The starting design was a 70-residue helical minibinder against a DUF1579 domain-containing protein from the Terrabacteria group.

Target sequence: MIGASAGALGIGAAALSPMTALAADSAGVVGTWDVQITDLSTPGGPATFEGVTTFAPGGVVVSMDSNGPSTGIGSWAKKPGHAFVGRFIQFGFDPQGTSKVVVSVSGKMSEEDSIAGTFTYKVYDLKGHVIFGDGNGTFTGKRFSAA

Starting binder sequence: KKINTSMAWNNFFRADIETKRKKMIAVMREYLGEVKTEEDEERAAAELAGMSEEELTEKMIELLRRAAAQ

In silico complex, binder last:
């Protein structure tokens, strides 16, 4: 390979991927988080369970938890100081039927790898009546990276 | 006092049998007024200890139905 193409020395610099640098710049709250959830509003004291939450660019949040509801889908926004807010809808199931749950979250990221915050929620029947309005709890989470 | 039946059901369903009994007593105490004293709690615990998991499940469905009707 003796072609004297221009930029032979520049190839080494180009090997430092812009994708690696860009990924580091976009870390913020955007990404996927392995979450521990405590619901403070359950009979018999707090209930704990796990979740996974993704905050996507463009303000979409997707959240799942291990306590049996459907996947939650909704909106989130950045706030000053590495804070964030969000709201998402998930459906709850029990022998009485299906309910709609609207969850509101407020939290902060620290050290690029941890989140913590609080949530409230209201539960509606499928005709829109509030059947439980006092849902609340806390969460902590760690970044769940591809590698 | 209102109850989130979905949360209560799913916490109960996924719990081990000892925790299931404790969750049931909590519903009786906190939503139904059926357990008010330590003696009430001991009596309820003894009754639940004699039930199979299937019997506990049928009873919890009824407890939650009653709590939701409040």
């Amino acid at each position: 390979m003796i072609g004297a193409s221009a930029g032979a020395l520049g190839i080494g610099a180009a090997a430092l991927s812009p994708m690696t640098a860009l990924a580091a710049d976009s870390a913020g709250v955007v990404g996927t988080w392995d979450v521990q959830i405590t619901d403070l509003s359950t009979p018999g004291g707090p209930a704990t369970f796990e979740g996974v939450t993704t905050f996507a660019p463009g303000g979409v949040v997707v959240s799942m938890d291990s306590n049996g509801p459907s996947t939650g889908i909704g909106s989130w926004a950045k706030k000053p100081g590495h804070a964030f807010v969000g709201r998402f809808i998930q459906f709850g199931f029990d022998p009485q039927g299906t309910s709609k749950v609207v969850v509101s979250v407020s939290g902060k990221m620290s050290e690029e790898d941890s989140i913590a915050g609080t949530f409230t929620y209201k539960v509606y029947d499928l005709k829109g009546h509030v059947i439980f309005g006092d849902g609340n709890g806390t969460f902590t989470g760690k970044r769940f990276s591809a590698a | 006092k209102k109850i989130n039946t979905s949360m209560a059901w799913n916490n109960f369903f996924r719990a081990d049998i000892e925790t299931k009994r404790k969750k049931m007593i909590a519903v009786m105490r906190e939503y139904l007024g059926e357990v008010k004293t330590e003696e009430d709690e001991e009596r309820a615990a003894a009754e639940l200890a004699g039930m199979s998991e299937e019997e506990l499940t049928e009873k919890m469905i009824e407890l939650l139905r009653r709590a939701a009707a409040q």

All structures here were modelled and all outcomes computed, so every effect on binding is a prediction.

The binder's N-terminal loop and first helix lay across the target's strands and loops, reaching Y121 and F132, the G92 to P95 stretch, and the surface around D39, T42 and N67. Its second helix rested against the target's P43 and G44, and its fourth reached P95 and Q96. Every change below was made to the binder.

## Trial 1: N4I/W9H

N4, in the binder's N-terminal loop, hydrogen-bonded to target Y121 and lay against F132, while W9 in the first helix covered target D94 and P95. Replacing them was predicted to be strongly deleterious, and the starting design was kept. The variant could not be placed reliably on the target. Isoleucine cannot make the amide's hydrogen bond and histidine offers less surface than tryptophan, so either loss could have been responsible.

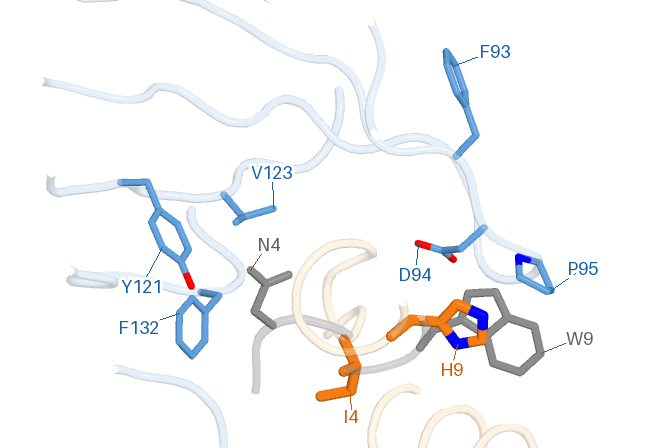
N4I/W9H beside target F93, D94, P95, Y121 and F132, with old side chains in gray, new ones in orange and target residues in blue. Only one of the repeated predictions is pictured each time, with dashes for its possible hydrogen bonds; a bond that most other predictions lack is treated as absent in the text.

## Trial 2: E30D/I61L

E30 in the second helix touched target P43 and hydrogen-bonded to the backbone of G44, and I61 in the fourth helix met target P95. The variant scored below the starting design and was dropped. L61 still reached P95, but D30 only grazed G44. Aspartate may have been too short for the backbone bond, although leucine could also have contributed.

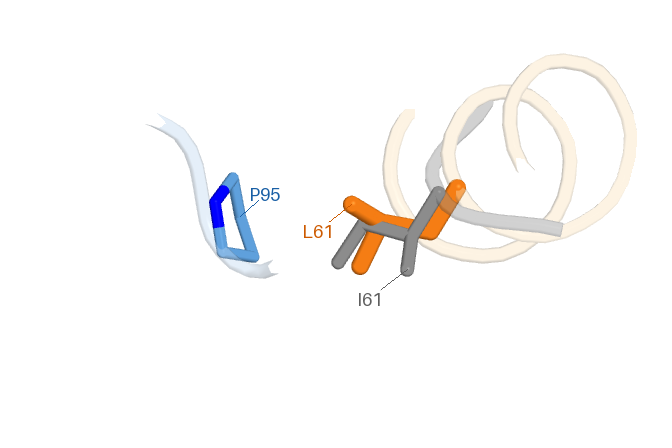
I61L next to target P95.

## Trial 3: E30A/R65L

This trial changed E30, the partner of target P43 and G44, along with R65, which leaned on target Q96 from the fourth helix. Predicted affinity was much lower, and no dependable binding mode emerged. Alanine cannot reproduce the glutamate's hydrogen bond and leucine may suit the polar Q96 poorly, but these effects were not separated.

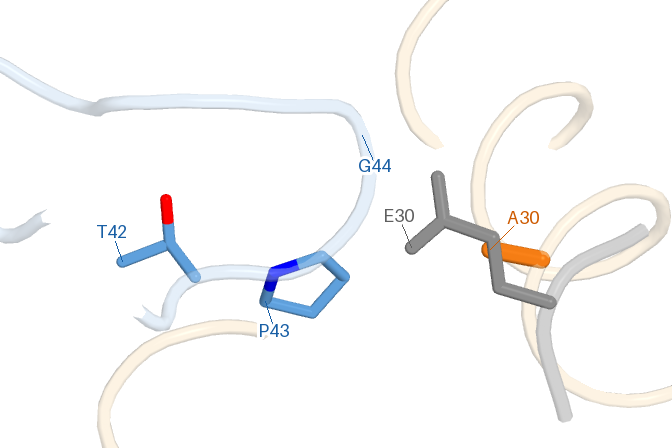
E30A near target T42, P43 and G44.

## Trial 4: F13Q/K36E

Neither F13 in the first helix nor K36 in a binder loop had lasting contact with the target. The pair of changes was predicted to be neutral and was not adopted. The new side chains also stayed clear of the interface, which probably explains the tolerance. Binder N10 gained a hydrogen bond to the backbone of target N67, with no evident benefit.

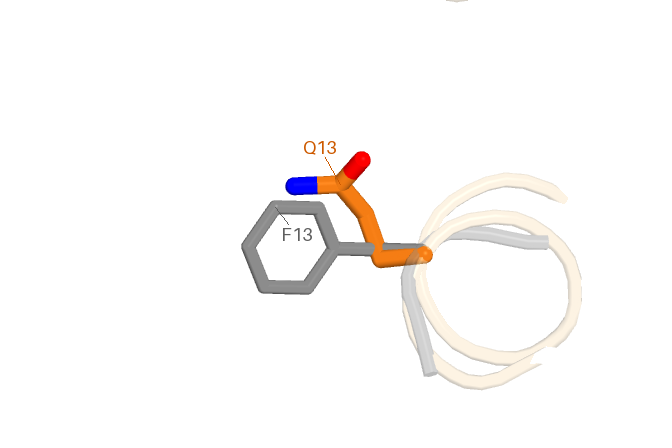
F13Q, with no target residue close enough to be drawn.

## Trial 5: M7F/N11Q

In the first helix, M7 lay against target D39, T42 and F49, while N11 only brushed T42, A47 and N67. The variant scored about level with the starting design, which was retained. F7 extended its contacts to A47 and N67, and Q11 hydrogen-bonded to N67. Binder S6 settled against target F93 and D94 but lost its bond to the F93 backbone, which may have offset any gain.

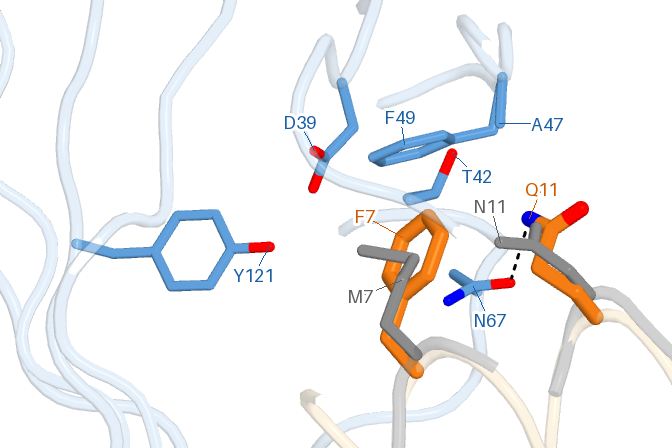
M7F/N11Q among target D39, T42, A47, F49 and N67.

## Trial 6: S6G/A26E

S6 in the first helix touched target G92 and hydrogen-bonded to the F93 backbone and, through its own backbone, to D94. A26 in the second helix faced target P43. With both changed, the modelled interaction got weaker, and the variant was set aside. Its placement was uncertain. Glycine may have left a gap over G92, or glutamate may have been too large and polar beside the proline.

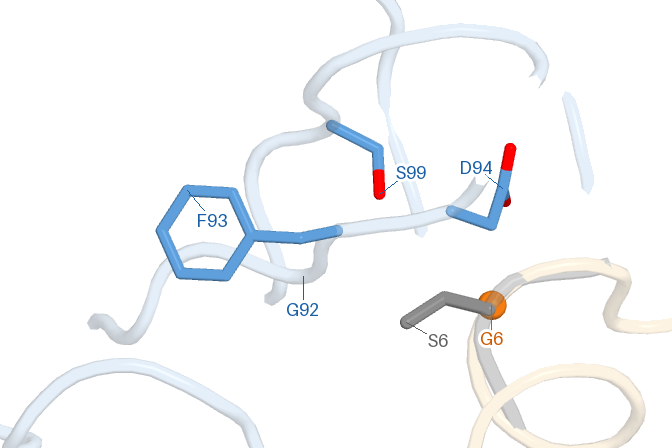
S6G near target G92, F93, D94 and S99, with the variant laid onto the earlier design's pose.

## Trial 7: T5F/A8V

T5, at the beginning of the first helix, hydrogen-bonded to target D94, and A8 touched target P43. These changes were expected to enhance affinity, and the variant became the best design so far. F5 spread across D94 and Q96, while V8 stayed on P43. Binder S6 now rested on D94, giving up its backbone bond to that residue and its G92 contact, and binder R65 loosened from Q96. Added nonpolar surface plausibly outweighed these losses, though neither change could be credited alone.

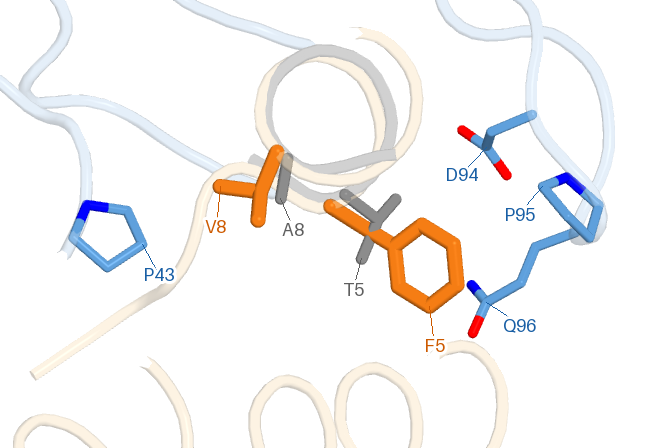
T5F/A8V beside target P43, D94, P95 and Q96.

## Trial 8: S6V

In the T5F/A8V design, S6 sat against target D94. Valine here was predicted to be beneficial and was carried forward. V6 touched G92 and V123 as well as D94, and binder M7 came into contact with target Y121. Because G92 has no side chain, it probably leaves a hollow beside V123 that a small, branched hydrophobic residue fills better than serine.

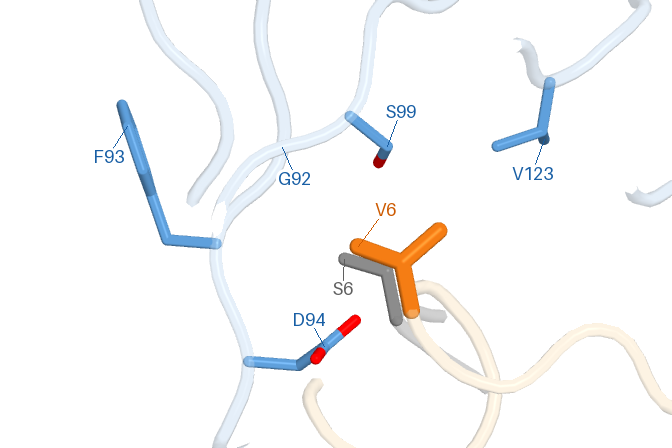
S6V among target G92, F93, D94, S99 and V123.

## Trial 9: F5L

F5 covered target D94 and Q96. With leucine in its place, predicted affinity was lower, so phenylalanine stayed. L5 held on to Q96 but not D94, and binder M7 shifted from target Y121 to D39 and T42. The broad, flat ring seemed better able to span this loop.

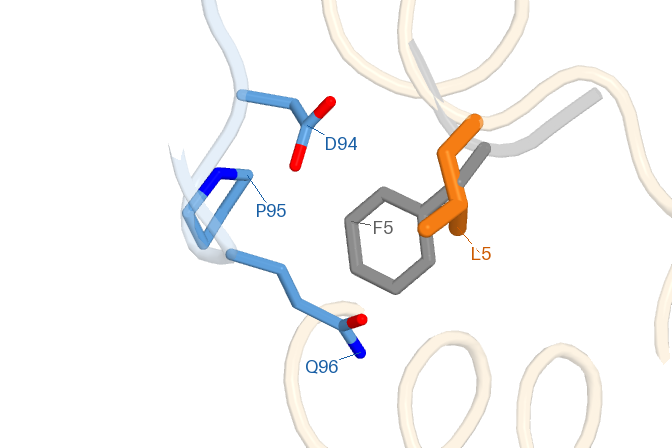
F5L beside target D94, P95 and Q96.

## Trial 10: N10L/R65I

N10 in the first helix hydrogen-bonded to the backbone of target F93, whereas R65 by now only skimmed target P95 and Q96. The variant scored far below the best design so far. L10 lay against target G68 and P69, and I65 made no persistent contact. Leaving a backbone group without its polar partner was a likely cost, although R65I may have shared the blame.

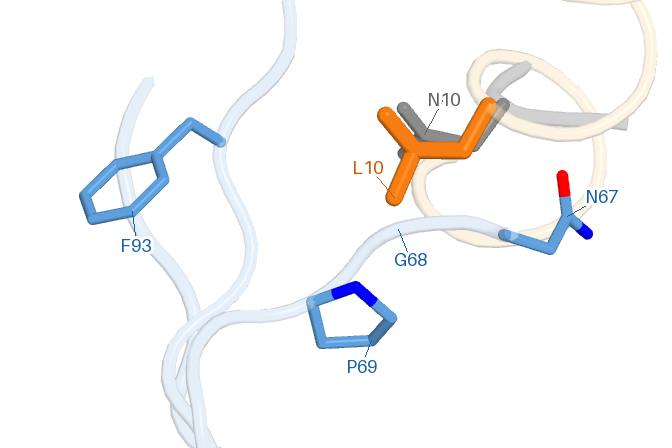
N10L near target N67, G68, P69 and F93.

## Trial 11: I61L

I61, which rested on target P95, was now changed alone. The substitution was expected to reduce affinity, and isoleucine was retained. L61 still met P95, so the contacts did not explain the difference. The result suggested that I61L had contributed to the decline in trial 2.

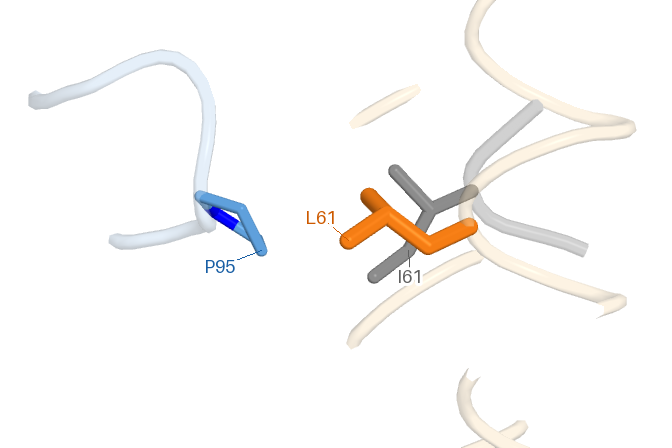
I61L alongside target P95.

## Trial 12: N4M/I61V

N4 still hydrogen-bonded to target Y121 and touched F132, and I61 remained on target P95. The modelled interaction got much weaker on changing them, and the variant had no well-defined position on the target. Methionine lacks the amide that bonded to Y121, and the shorter valine may have fallen short of P95. Either could have mattered.

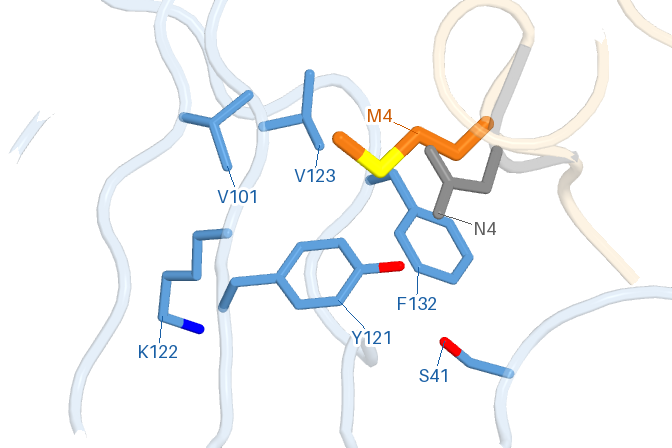
N4M near target S41, Y121, V123 and F132, with the variant laid onto the earlier design's pose.

## Trial 13: A26D

A26 presented its methyl group to target P43. Aspartate was predicted to be strongly deleterious, and the modelled complex became unreliable. A carboxylate pressed against a proline ring would shed water without gaining a partner, and aspartate also favors helices less than alanine does. A poor fit for acidic residues would agree with the A26E variant in trial 6.

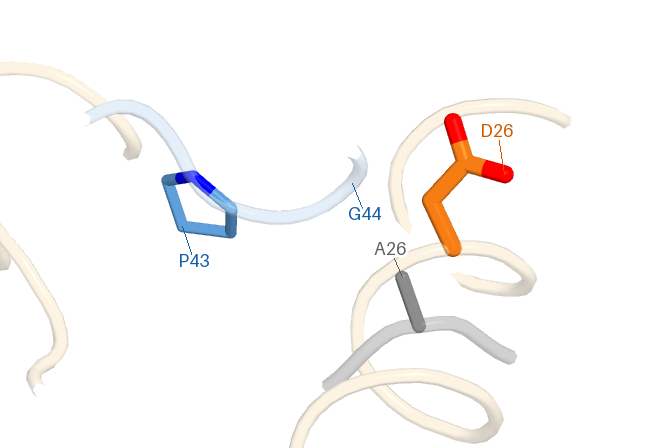
A26D beside target P43 and G44.

## Trial 14: I3V/R14S

I3 in the N-terminal loop made only glancing contact with target F132, and R14 in the first helix lay along target N67. Predicted affinity was far lower for this variant, which was discarded. V3 still grazed F132, while S14 hardly reached N67. Losing the long arginine side chain was the more visible difference, but it was not tested alone.

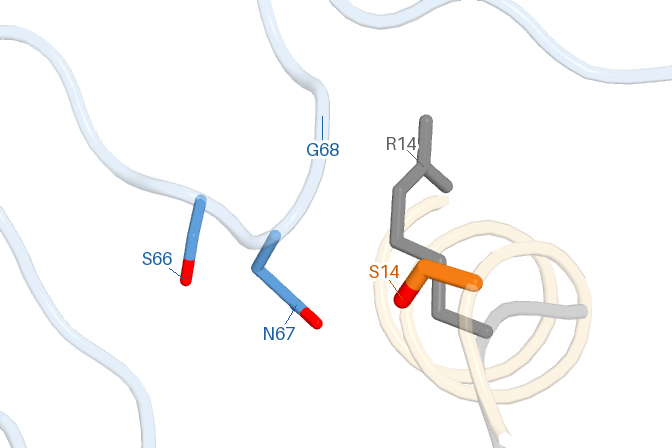
R14S near target S66, N67 and G68.

## Trial 15: N4V

Here N4, the partner of target Y121 and F132, was replaced by itself. Valine was expected to reduce affinity sharply, and no trustworthy pose was obtained. This tied a large predicted loss directly to position 4. Since the variants carrying isoleucine or methionine had fared similarly, nonpolar surface apparently could not substitute for the asparagine's hydrogen bonding or its role in shaping the loop.

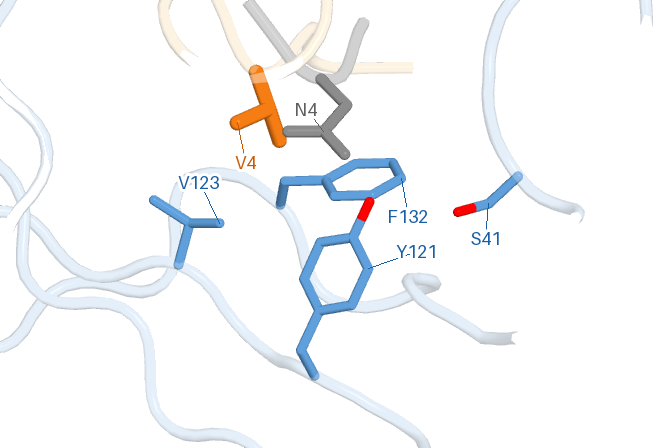
N4V among target S41, Y121, V123 and F132.

## Trial 16: M7G/V8A

M7 touched target Y121, and V8, introduced in trial 7, touched target P43. This variant scored above its parent and became the best design so far. G7 only brushed T42, and the restored A8 kept the P43 contact. Elsewhere, binder I3 met P43, N4 gained a hydrogen bond to the backbone of target S41, and N10 moved its backbone partner from F93 to N67. Smaller residues may have let the helix settle closer, though the two changes were not separated.

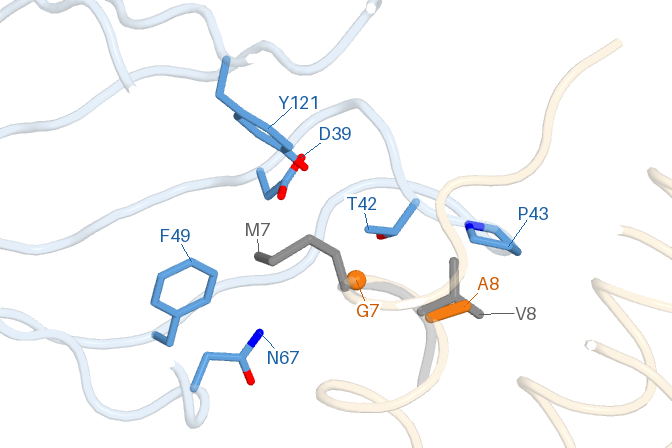
M7G/V8A near target D39, T42, P43, F49, N67 and Y121.

## Trial 17: R14Q/E30K

R14 now lightly touched target S66, N67 and G68, while E30 kept its P43 contact and its hydrogen bond to the G44 backbone. The changes were predicted to be highly deleterious and were not kept. No convincing binding mode was found. Lysine cannot accept a hydrogen bond as glutamate can, which fits the other declines involving E30, but R14Q may also have contributed.

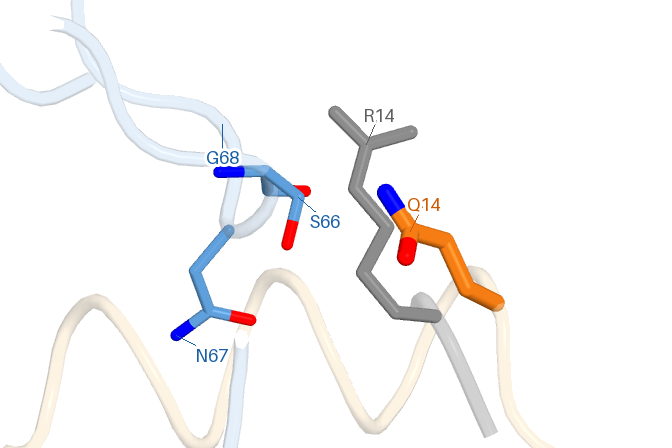
R14Q near target S66, N67 and G68, with the variant laid onto the earlier design's pose.

## The resulting design

The best design overall came from trial 16 and differed from the start by T5F/S6V/M7G. Its predicted affinity was far higher, and its interface was modelled with confidence.

Final binder sequence: KKINFVGAWNNFFRADIETKRKKMIAVMREYLGEVKTEEDEERAAAELAGMSEEELTEKMIELLRRAAAQ

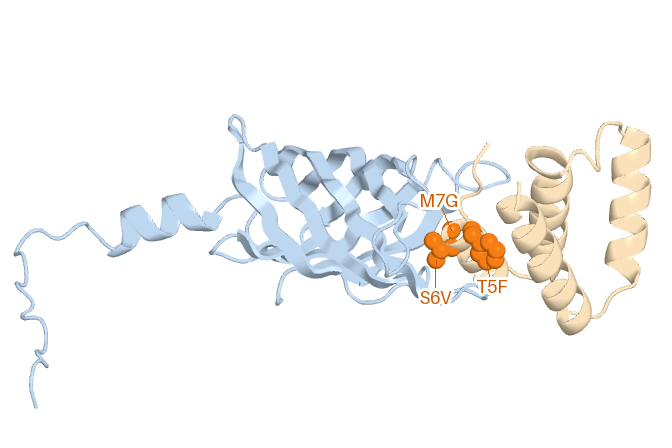
The whole final complex, with the target in pale blue, the binder in pale orange and side chains that differ from the start as orange spheres.

The predictions favored a binder that fits closely around two target prolines. P43 was enclosed by binder I3, A8, A26, V27, E30 and Y31, with a small, uncharged side chain preferred at position 26. P95 was covered by W9 and I61, where isoleucine did better than leucine. Nearby, the models favored an aromatic ring at position 5 across target D94 and Q96, and a compact hydrophobic residue at position 6 against G92 and V123. Position 7 needed no bulk, at least with alanine at position 8.

Among the polar contacts, the clearest predicted preference was for asparagine at position 4, bonded to target Y121 and the S41 backbone. Binder N10 and N11 bonded to target N67, and N11 also to T42. Keeping N10, R14 and E30 was favored too, although that evidence came only from paired changes. The predictions argued against nonpolar replacements for N4, acidic residues at position 26 and trading away the side chains that bond to the target's backbone.